Interviewer: The target is a Rieske domain-containing protein: MRWIKTVNITDIKNEEIFSLDLEGREMMLIKKNTEVFALDRICTHERADLSMGFLNEDSVTCPLHLSQFEFETGKALNPPAEGSLKSYKVKIEENVIYVLVD

The starting antibody Fv, with each chain numbered sequentially, is: VH: EVQLVQSGAEVKKPGASVKVSCKASGYTEDILIIHWVRQAPGQGLEWIGGILVVLGLTKYRQKFQGRVTMTADTSTSTVYMELSSLRSEDTAVYYCARVYAHEDDDELTYYFDVWGQGTLVTVSS VL: DVQVTQSPSSLSASVGDRVTITCRSSQSLLSVDGKDYLSWYLHKPGKAPQLLIYEASNRLSGVPDRFSGSGSGTDFTLTISSLQPEDFATYYCMQLSYTPYTFGQGTKVEIK

Structure prediction before any mutation:
């Protein structure tokens, strides 16, 4: 497992889904106040791009069939999605966001 | 056969707020997401934000964050956009538009196929 | 923010002319689902914008077949094969792959 440098926290706006490809991993970063979450970007129900979705206080909603996924764990909160998104550990050092990958 | 009918023109003073309504008529069960777009005189089109109607979840263009609020009343099939702290550069025609949703195809479709007629908001001293 | 830039900003044409408008994106609009979320709209003064083309190349039902869209990634084209009197308008491309969603600056098609 290793930490990969991504972007500066000032490059992401609050309540924004930031899309990125990190070494072939299609992911998103989500900034909520001082916290940053890292998740896979492809909805587990269908191949919809979750970066086109909507944020709740602690979840992202897929725009295709309205499955919701918790930011912190990636857990699918409602059908039709049954599989969870992969959630990645995040650290912020000197305003730089790092994501832990295998 | 969905139509979006917006509230009438508004004249406001700087510092005031405006609330524009967008009422769906016809077959309203297809309305899941409404976006708002504006056009200032002599300018192009500018996206403001959108709302996922059923859940009331919003996303806003950052420049409007803190000044715009979008809400929905599903019992009347009406969406509202409120813009506060108005300034002269907010003078524009404001449009609502729906995103076409096709639940049975298992593919995301995302485009603005039905637009409201527009609401002129004039901000003048 | 993703910039989309149209060319030309305006043009003069006659009825029956072939018209080509380009839209260039500052980054690829090809989404993870294999679609380019690029739309083309027609806009006349005093009227709502009208959707012509969605997902780069799909013509909306009821749109005349003289309108066609092509391209993928960063370069997109709207073509009007034989311009009609009702086609004199301003045309906008719009990208919906990345928030904030952004429009091109517009291309005004005027009668010569």
């Amino acid at each position: 497992m290793r930490w990969i440098k991504t972007v500066n926290i000032t490059d992401i706006k609050n309540e924004e889904i930031f899309s990125l490809d990190l070494e072939g991993r299609e992911m998103m970063l989500i900034k909520k106040n001082t916290e940053v979450f890292a998740l896979d970007r492809i909805c587990t129900h269908e191949r919809a791009d979750l970066s086109m979705g909507f944020l709740n206080e602690d979840s992202v909603t897929c725009p295709l069939h309205l499955s919701q996924f918790e930011f912190e764990t990636g857990k699918a909160l409602n059908p039709p999605a049954e599989g969870s998104l992969k959630s990645y550990k995040v650290k912020i050092e000197e305003n730089v966001i790092y994501v832990l990958v295998d | 056969e969905v139509q979006l009918v917006q509230s009438g023109a508004e004249v406001k003073k700087p510092g005031a707020s405006v609330k524009v309504s967008c009422k769906a008529s016809g077959y309203t069960e297809d309305i899941l997401i409404i976006h708002w777009v504006r056009q200032a005189p002599g300018q192009g089109l500018e996206w403001i934000g959108g709302i996922l109607v059923v859940l009331g979840l919003t996303k806003y263009r950052q420049k409007f964050q803190g000044r715009v609020t979008m809400t929905a009343d599903t019992s009347t099939s009406t969406v509202y956009m409120e813009l506060s702290s108005l300034r002269s550069e907010d003078t524009a025609v404001y449009y609502c538009a729906r995103v076409y949703a096709h639940e049975d195809d298992d593919e995301l479709t995302y485009y603005f196929d039905v637009w409201g007629q527009g609401t002129l908001v004039t901000v003048s001293s | 923010d993703v910039q989309v830039t149209q060319s030309p900003s305006s043009l003069s044409a006659s009825v029956g002319d072939r018209v080509t408008i380009t839209c260039r994106s500052s980054q690829s609009l090809l989404s993870v689902d294999g679609k380019d979320y690029l739309s083309w709209y027609l806009h006349k003064p005093g009227k709502a914008p009208q959707l012509l083309i969605y997902e780069a190349s799909n013509r909306l039902s009821g749109v005349p077949d003289r309108f066609s869209g092509s391209g993928s990634g960063t370069d997109f084209t709207l073509t009007i094969s034989s311009l009609q009197p009702e086609d004199f308008a301003t045309y906008y491309c719009m990208q919906l792959s990345y928030t904030p969603y952004t429009f091109g600056q517009g291309t005004k098609v005027e009668i010569k």

Designer: Every structure and effect on binding described here comes from computation rather than experiment.

Interviewer: The first trial makes heavy-chain D106G and Y110N in CDR-H3. Asp106 lies against the target's like-charged Glu46, and Tyr110 against its Met52. What happens to binding?

Designer: Predicted binding is about unchanged, so the starting design remains the parent sequence. Gly106 only grazes the target, and Asn110 still meets Met52. Relieving the repulsion brings no evident benefit in this pairing.

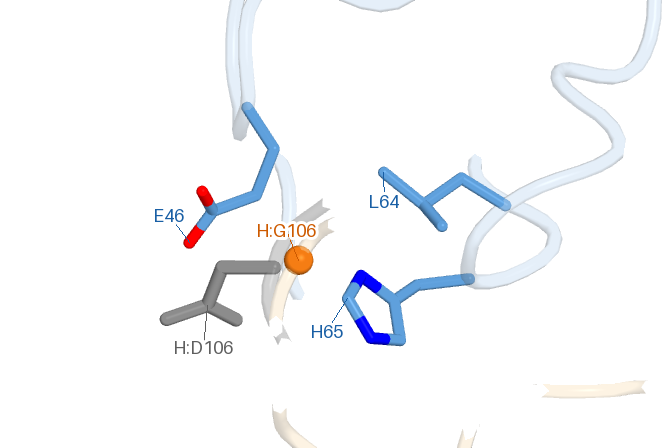
Heavy-chain D106G, with the old residue gray, the new one orange, and target Glu46, Leu64 and His65 blue. Dashes in these pictures mark polar contacts in a single prediction; a bond that most other predictions lack is treated as absent in the text.

Interviewer: Heavy-chain V99F and light-chain T99N alter both CDR3 loops. The valine has no stable contact, while the threonine skims target Glu16 and Ile17. Is affinity likely to rise or fall?

Designer: It is predicted to rise, and both mutations are kept. Phe99 packs against target Met52, while Asn99 meets Glu16 and hydrogen-bonds to the target backbone at Ile17 and Ser51. Either addition could explain the gain.

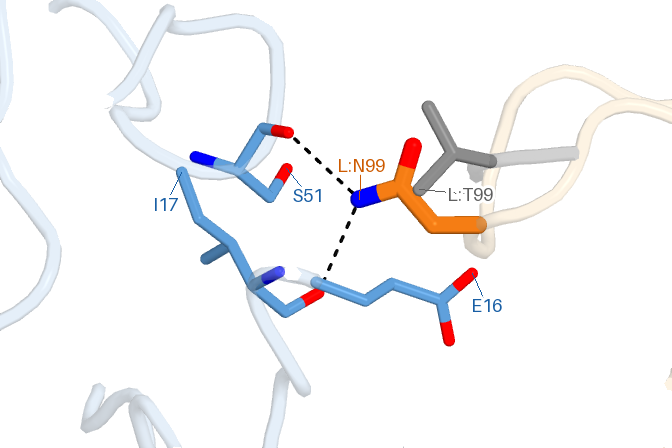
Light-chain T99N with target Glu16, Ile17 and Ser51.

Interviewer: How do you rate heavy-chain G50D in CDR-H2 with light-chain V32K in CDR-L1? Gly50 grazes target Phe54, and Val32 rests on target Asp21 and Glu26.

Designer: The pair hurts predicted binding badly. Lys32 forms a salt bridge with Asp21, but Asp50 presses against Phe54. Burying a carboxylate beside that ring may cost more than the bridge returns.

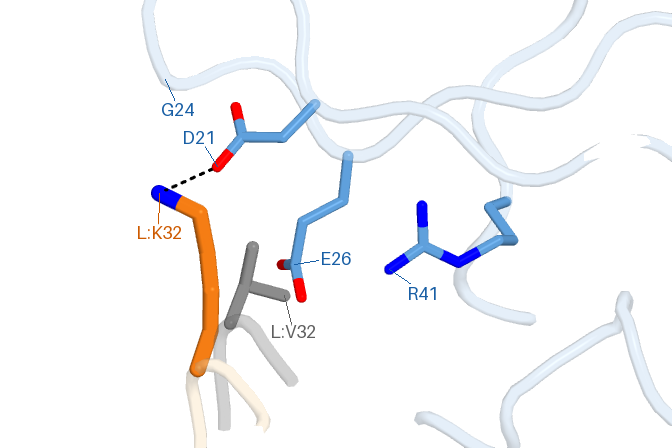
Light-chain V32K with target Asp21 and Glu26.

Interviewer: Heavy-chain L55K and L57D change CDR-H2. Leu55 brushes target Thr61, Leu66 and Gln68, while Leu57 covers target Phe54 and Asn56. Which way does binding move?

Designer: Sharply downward, in the prediction. Lys55 reaches Leu66, and Asp57 hydrogen-bonds to Asn56 and Thr61. Those bonds probably cannot repay stripping water from charges beside a hydrophobic patch.

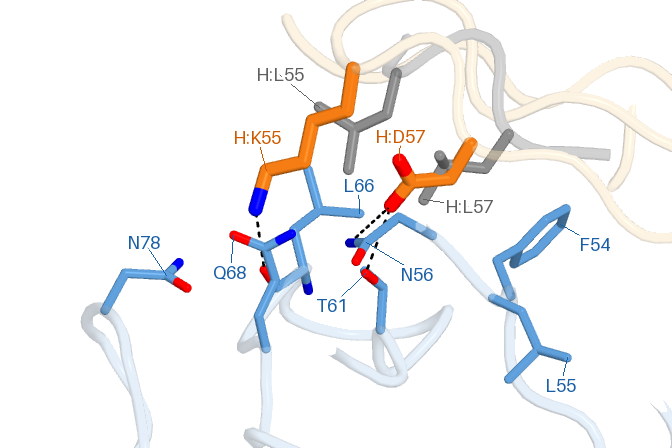
Heavy-chain L55K and L57D with target Phe54, Asn56, Thr61 and Leu66.

Interviewer: In the same loop, Leu52 contacts target Phe54 and Leu66, and Thr58 hardly reaches Phe54. What follows from heavy-chain L52I and T58D?

Designer: Modelled binding becomes much weaker. Ile52 adds target Pro63 and Asp58 stays marginal, but light-chain Asn99 loses its hold on target Glu16 and Ile17. The new branching or charge may shift how the antibody sits.

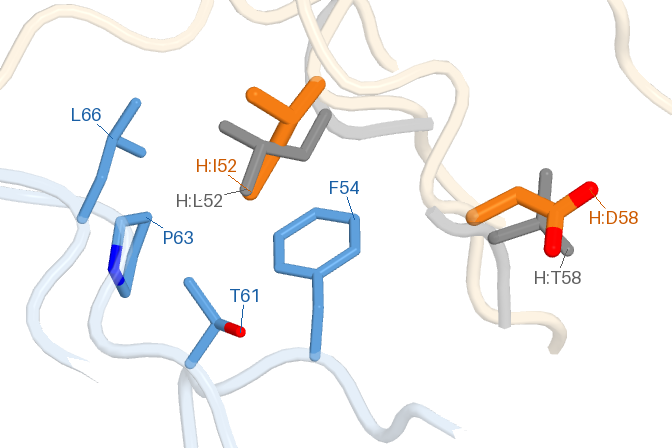
Heavy-chain L52I and T58D with target Phe54, Pro63 and Leu66.

Interviewer: Assess light-chain V32L and S97N. Val32 sits on target Asp21 and Glu26, while Ser97 in CDR-L3 has no consistent partner.

Designer: An affinity gain is expected, and both join the parent sequence. Leu32 extends the contact to target Gly24 and Arg25, while Asn97 only skims target Ser19 and Ser51. Leucine's reach plausibly helps, though neither mutation is tested alone.

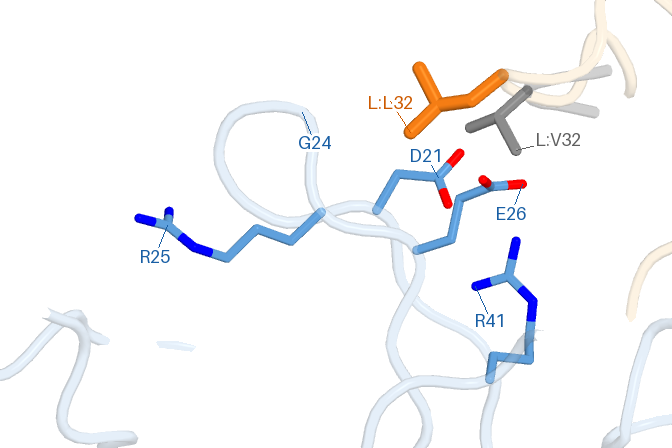
Light-chain V32L with target Asp21, Gly24, Arg25 and Glu26.

Interviewer: Does heavy-chain I31L with light-chain L96Y help, hurt or do neither? Ile31 in CDR-H1 touches target His65 and Leu66, and Leu96 in CDR-L3 grazes target Met52.

Designer: It hurts computed binding. Leu31 trades His65 for target Leu64, which heavy-chain Leu108 stops touching, and Tyr96 gains nothing. Isoleucine's shape may fit this edge better.

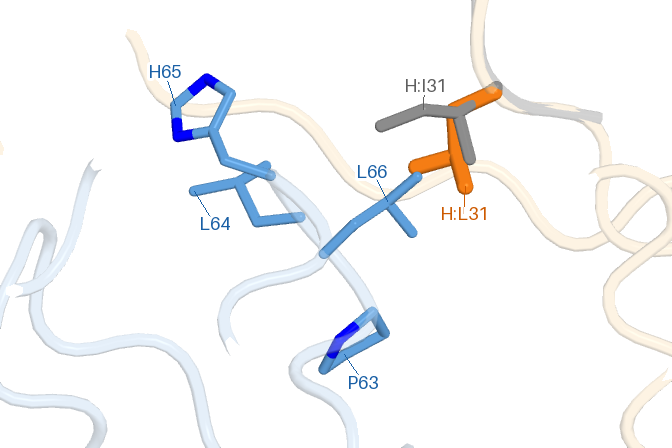
Heavy-chain I31L with target Leu64, His65 and Leu66.

Interviewer: In CDR-H3, Leu108 contacts target Ala48 and Leu64, while Tyr110 touches target Met52 and now hydrogen-bonds to the backbone of target Asp49. Where do heavy-chain L108I and Y110S take binding?

Designer: It is predicted to stay about level, so neither is kept. Ile108 meets target Arg47 and Ala48, and Ser110 retains Met52 without the hydrogen bond. That bond appears dispensable here.

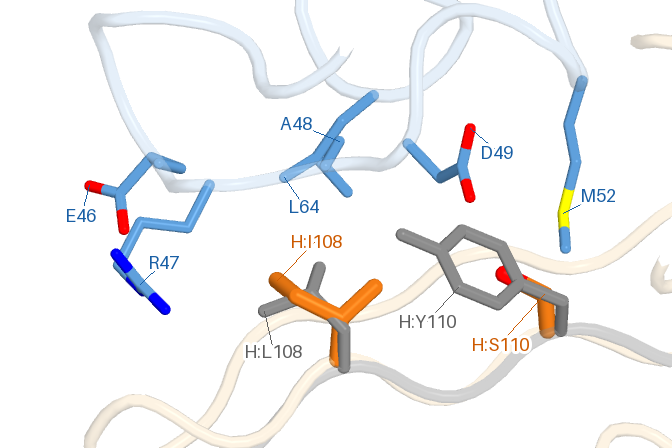
Heavy-chain L108I and Y110S with target Arg47, Ala48, Asp49 and Met52.

Interviewer: What results from pairing heavy-chain I31L with L55D? Ile31 lies against target His65 and Leu66, and heavy-chain Leu55 skims target Thr61 and Gln68.

Designer: Predicted binding becomes far weaker. Leu31 again shifts to target Leu64, Asp55 finds no steady partner, and heavy-chain Phe99 loses target Met52. The drop exceeds that of the earlier I31L pair, suggesting that aspartate adds a penalty.

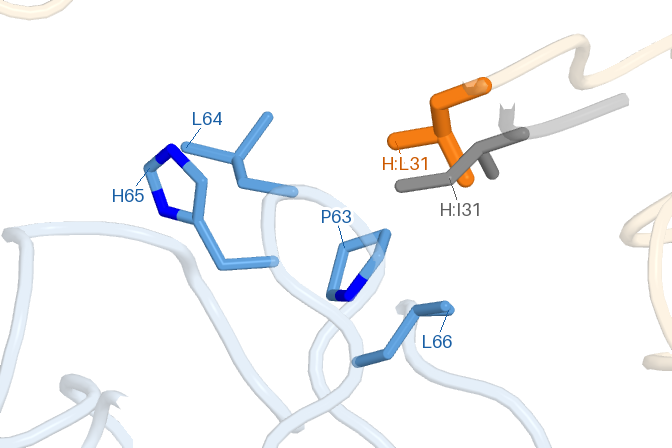
Heavy-chain I31L with target Pro63, Leu64, His65 and Leu66.

Interviewer: Would heavy-chain L57Y with light-chain Y37Q gain or lose affinity? Leu57 rests on target Phe54 and Asn56, and Tyr37 in CDR-L1 on target Met52.

Designer: A loss is predicted. Tyr57 keeps its packing and hydrogen-bonds to target Asn56 and Gln68, while Gln37 still meets Met52. Heavy-chain Leu108 loses target Leu64, but the contacts offer no clear explanation.

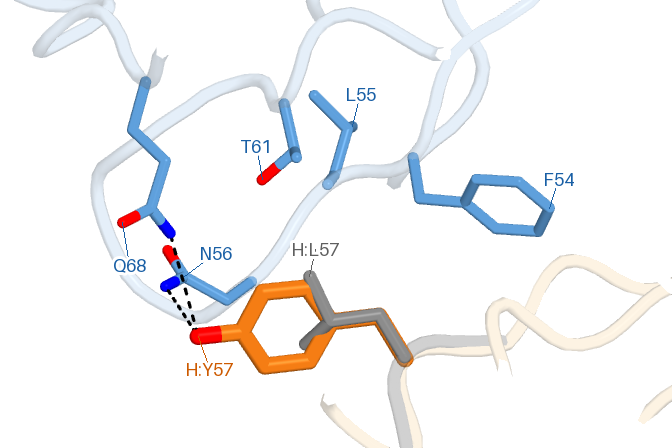
Heavy-chain L57Y with target Phe54, Asn56 and Gln68.

Interviewer: Rate heavy-chain A101I and L108V in CDR-H3. Ala101 scarcely reaches target Pro63 and Leu64, while Leu108 touches target Ala48 and Leu64.

Designer: They help modelled binding and enter the parent sequence. Ile101 packs against Pro63 and Leu64, while the shorter Val108 keeps Ala48. Isoleucine probably fills hydrophobic space that alanine leaves open, although valine may contribute.

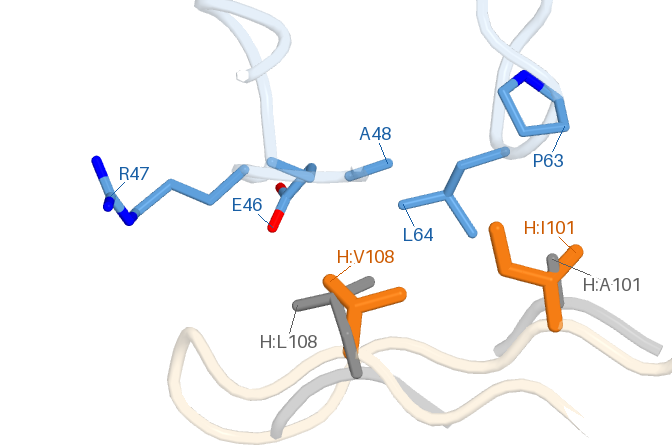
Heavy-chain A101I and L108V with target Ala48, Pro63 and Leu64.

Interviewer: Take heavy-chain K59I and light-chain Y101W. Lys59 in CDR-H2 lies along target Phe54 and hydrogen-bonds to the neighbouring Gly53 backbone. Tyr101 in CDR-L3 brushes target Ser51 and Met52. Does binding move?

Designer: Steeply downward, by prediction, and the pose changes. Both new residues contact Phe54, and Ile59 also meets target Leu66. Losing lysine's hydrogen bond or accommodating tryptophan's bulk could displace the antibody.

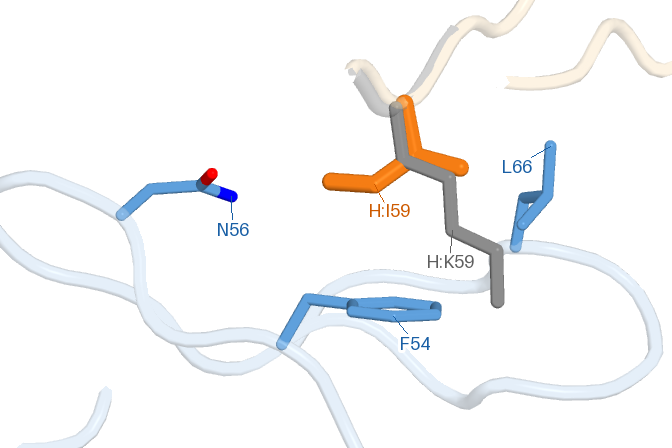
Heavy-chain K59I with target Phe54, Asn56 and Leu66, the old binder overlaid on the new pose.

Interviewer: What effect do heavy-chain I51V and L55Y have? In CDR-H2, Ile51 grazes target Phe54, and Leu55 lightly touches target Thr61, Leu66 and Gln68.

Designer: Essentially none on predicted binding, so the parent sequence stands. Val51 remains peripheral, while Tyr55 settles against Thr61 and Leu66. This position seems to tolerate an uncharged ring better than either charge.

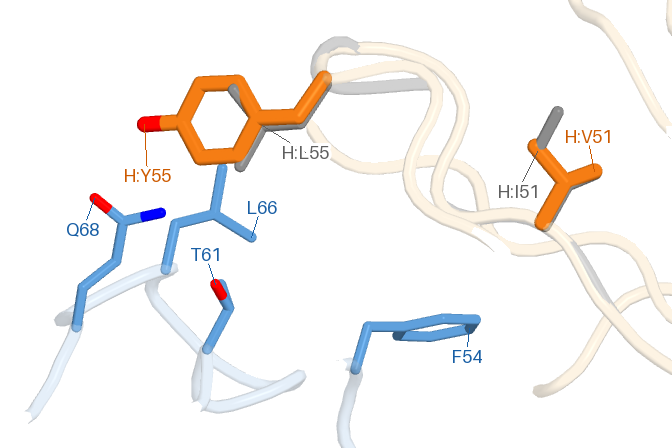
Heavy-chain I51V and L55Y with target Phe54, Thr61, Leu66 and Gln68.

Interviewer: Assess heavy-chain H35L and V108E. His35 in CDR-H1 just reaches target Phe54, and Val108 sits on target Ala48.

Designer: Affinity is expected to fall. Leu35 has no stable contact, while Glu108 meets Ala48 and target Arg47 without a salt bridge. An uncompensated charge or the loss of histidine could be responsible.

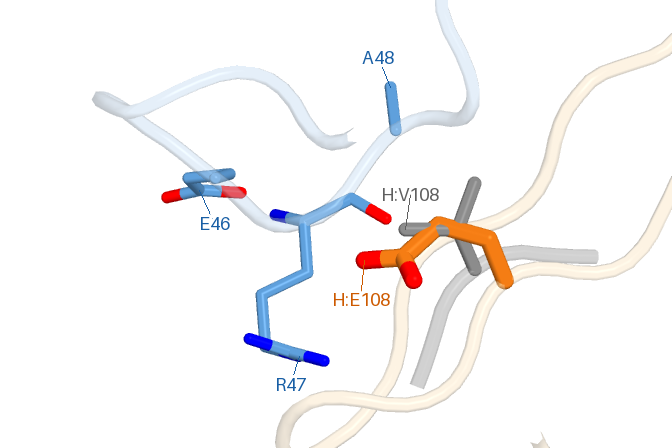
Heavy-chain V108E with target Glu46, Arg47 and Ala48.

Interviewer: How do heavy-chain G50F and light-chain Y37D rate? Gly50 and Tyr37 make only glancing contact with target Phe54 and Met52, respectively.

Designer: They hurt predicted binding severely. No reliable pose emerges, so the new contacts are unknown. Both trials replacing Gly50 fare badly, which may mean there is little room there.

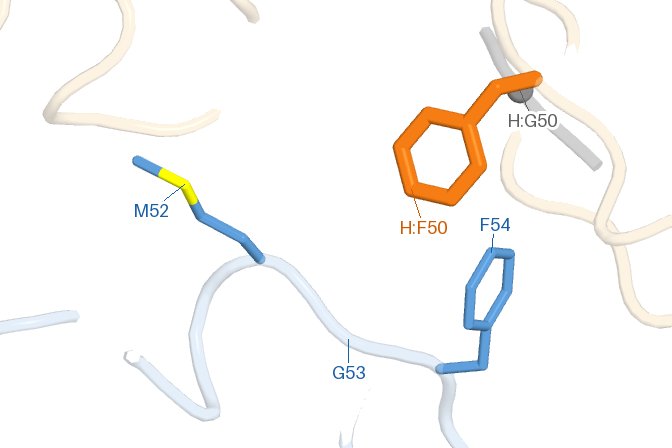
Heavy-chain G50F with target Met52, Gly53 and Phe54.

Interviewer: In which direction would heavy-chain L52R and light-chain Y37S move binding? Leu52 lies against target Phe54 and Leu66, and Tyr37 skims target Met52.

Designer: Far downward, as computed, with a pose too uncertain to interpret. Arginine probably suits that hydrophobic patch poorly, but every trial replacing Tyr37 also loses ground.

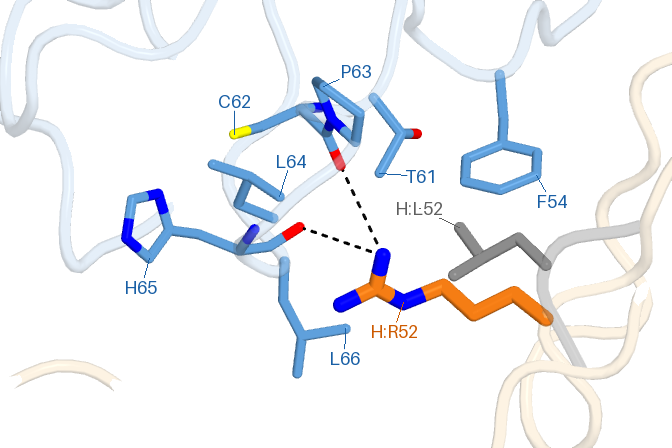
Heavy-chain L52R with target Phe54, Pro63 and Leu66.

Interviewer: What do heavy-chain V54I and light-chain N99F do? Val54 in CDR-H2 grazes target Leu66. Asn99 touches target Glu16 and hydrogen-bonds to the target backbone at Ile17 and Ser51.

Designer: Predicted binding becomes much weaker. Ile54 stays marginal, and the new phenylalanine keeps Glu16 but cannot make asparagine's hydrogen bonds, which is the likeliest cause.

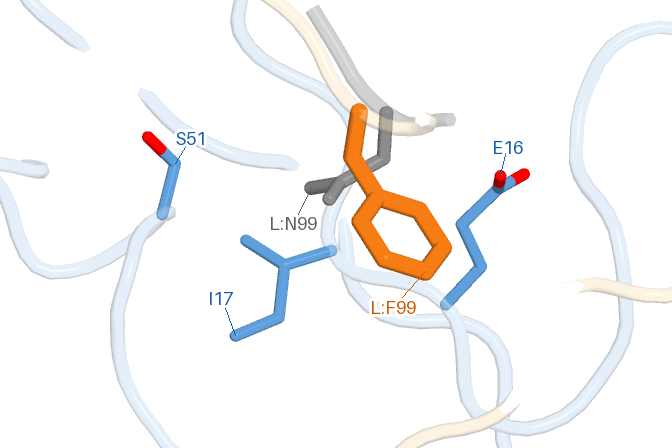
Light-chain N99F with target Glu16, Ile17 and Ser51.

Interviewer: Which design comes out best overall?

Designer: The one carrying heavy-chain V99F, A101I and L108V with light-chain V32L, S97N and T99N. It is predicted to bind far better than the start, with a confidently modelled interface.

Its sequence is: VH: EVQLVQSGAEVKKPGASVKVSCKASGYTEDILIIHWVRQAPGQGLEWIGGILVVLGLTKYRQKFQGRVTMTADTSTSTVYMELSSLRSEDTAVYYCARFYIHEDDDEVTYYFDVWGQGTLVTVSS VL: DVQVTQSPSSLSASVGDRVTITCRSSQSLLSLDGKDYLSWYLHKPGKAPQLLIYEASNRLSGVPDRFSGSGSGTDFTLTISSLQPEDFATYYCMQLNYNPYTFGQGTKVEIK

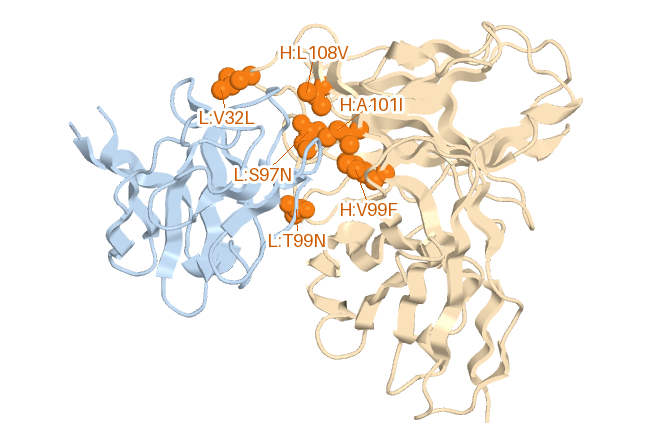
The final complex, with the target pale blue, the binder pale orange, and side chains that differ from the start as orange spheres.

Interviewer: What does this target want from a binder?

Designer: The predictions favor hydrophobic cover for target Met52, Phe54, Pro63, Leu64 and Leu66, supplied by heavy-chain Ile31, Ile33, Leu52, Leu57, Phe99 and Ile101. They also favor polar side chains that hydrogen-bond to the target backbone, namely heavy-chain Lys59 and light-chain Asn99, and a leucine at light-chain position 32 reaching target Gly24 and Arg25.

They disfavor charges at heavy-chain positions 52, 55, 57 and 108, enlarging heavy-chain Gly50, and replacing light-chain Tyr37. Because the mutations come in pairs, each of these preferences remains an inference.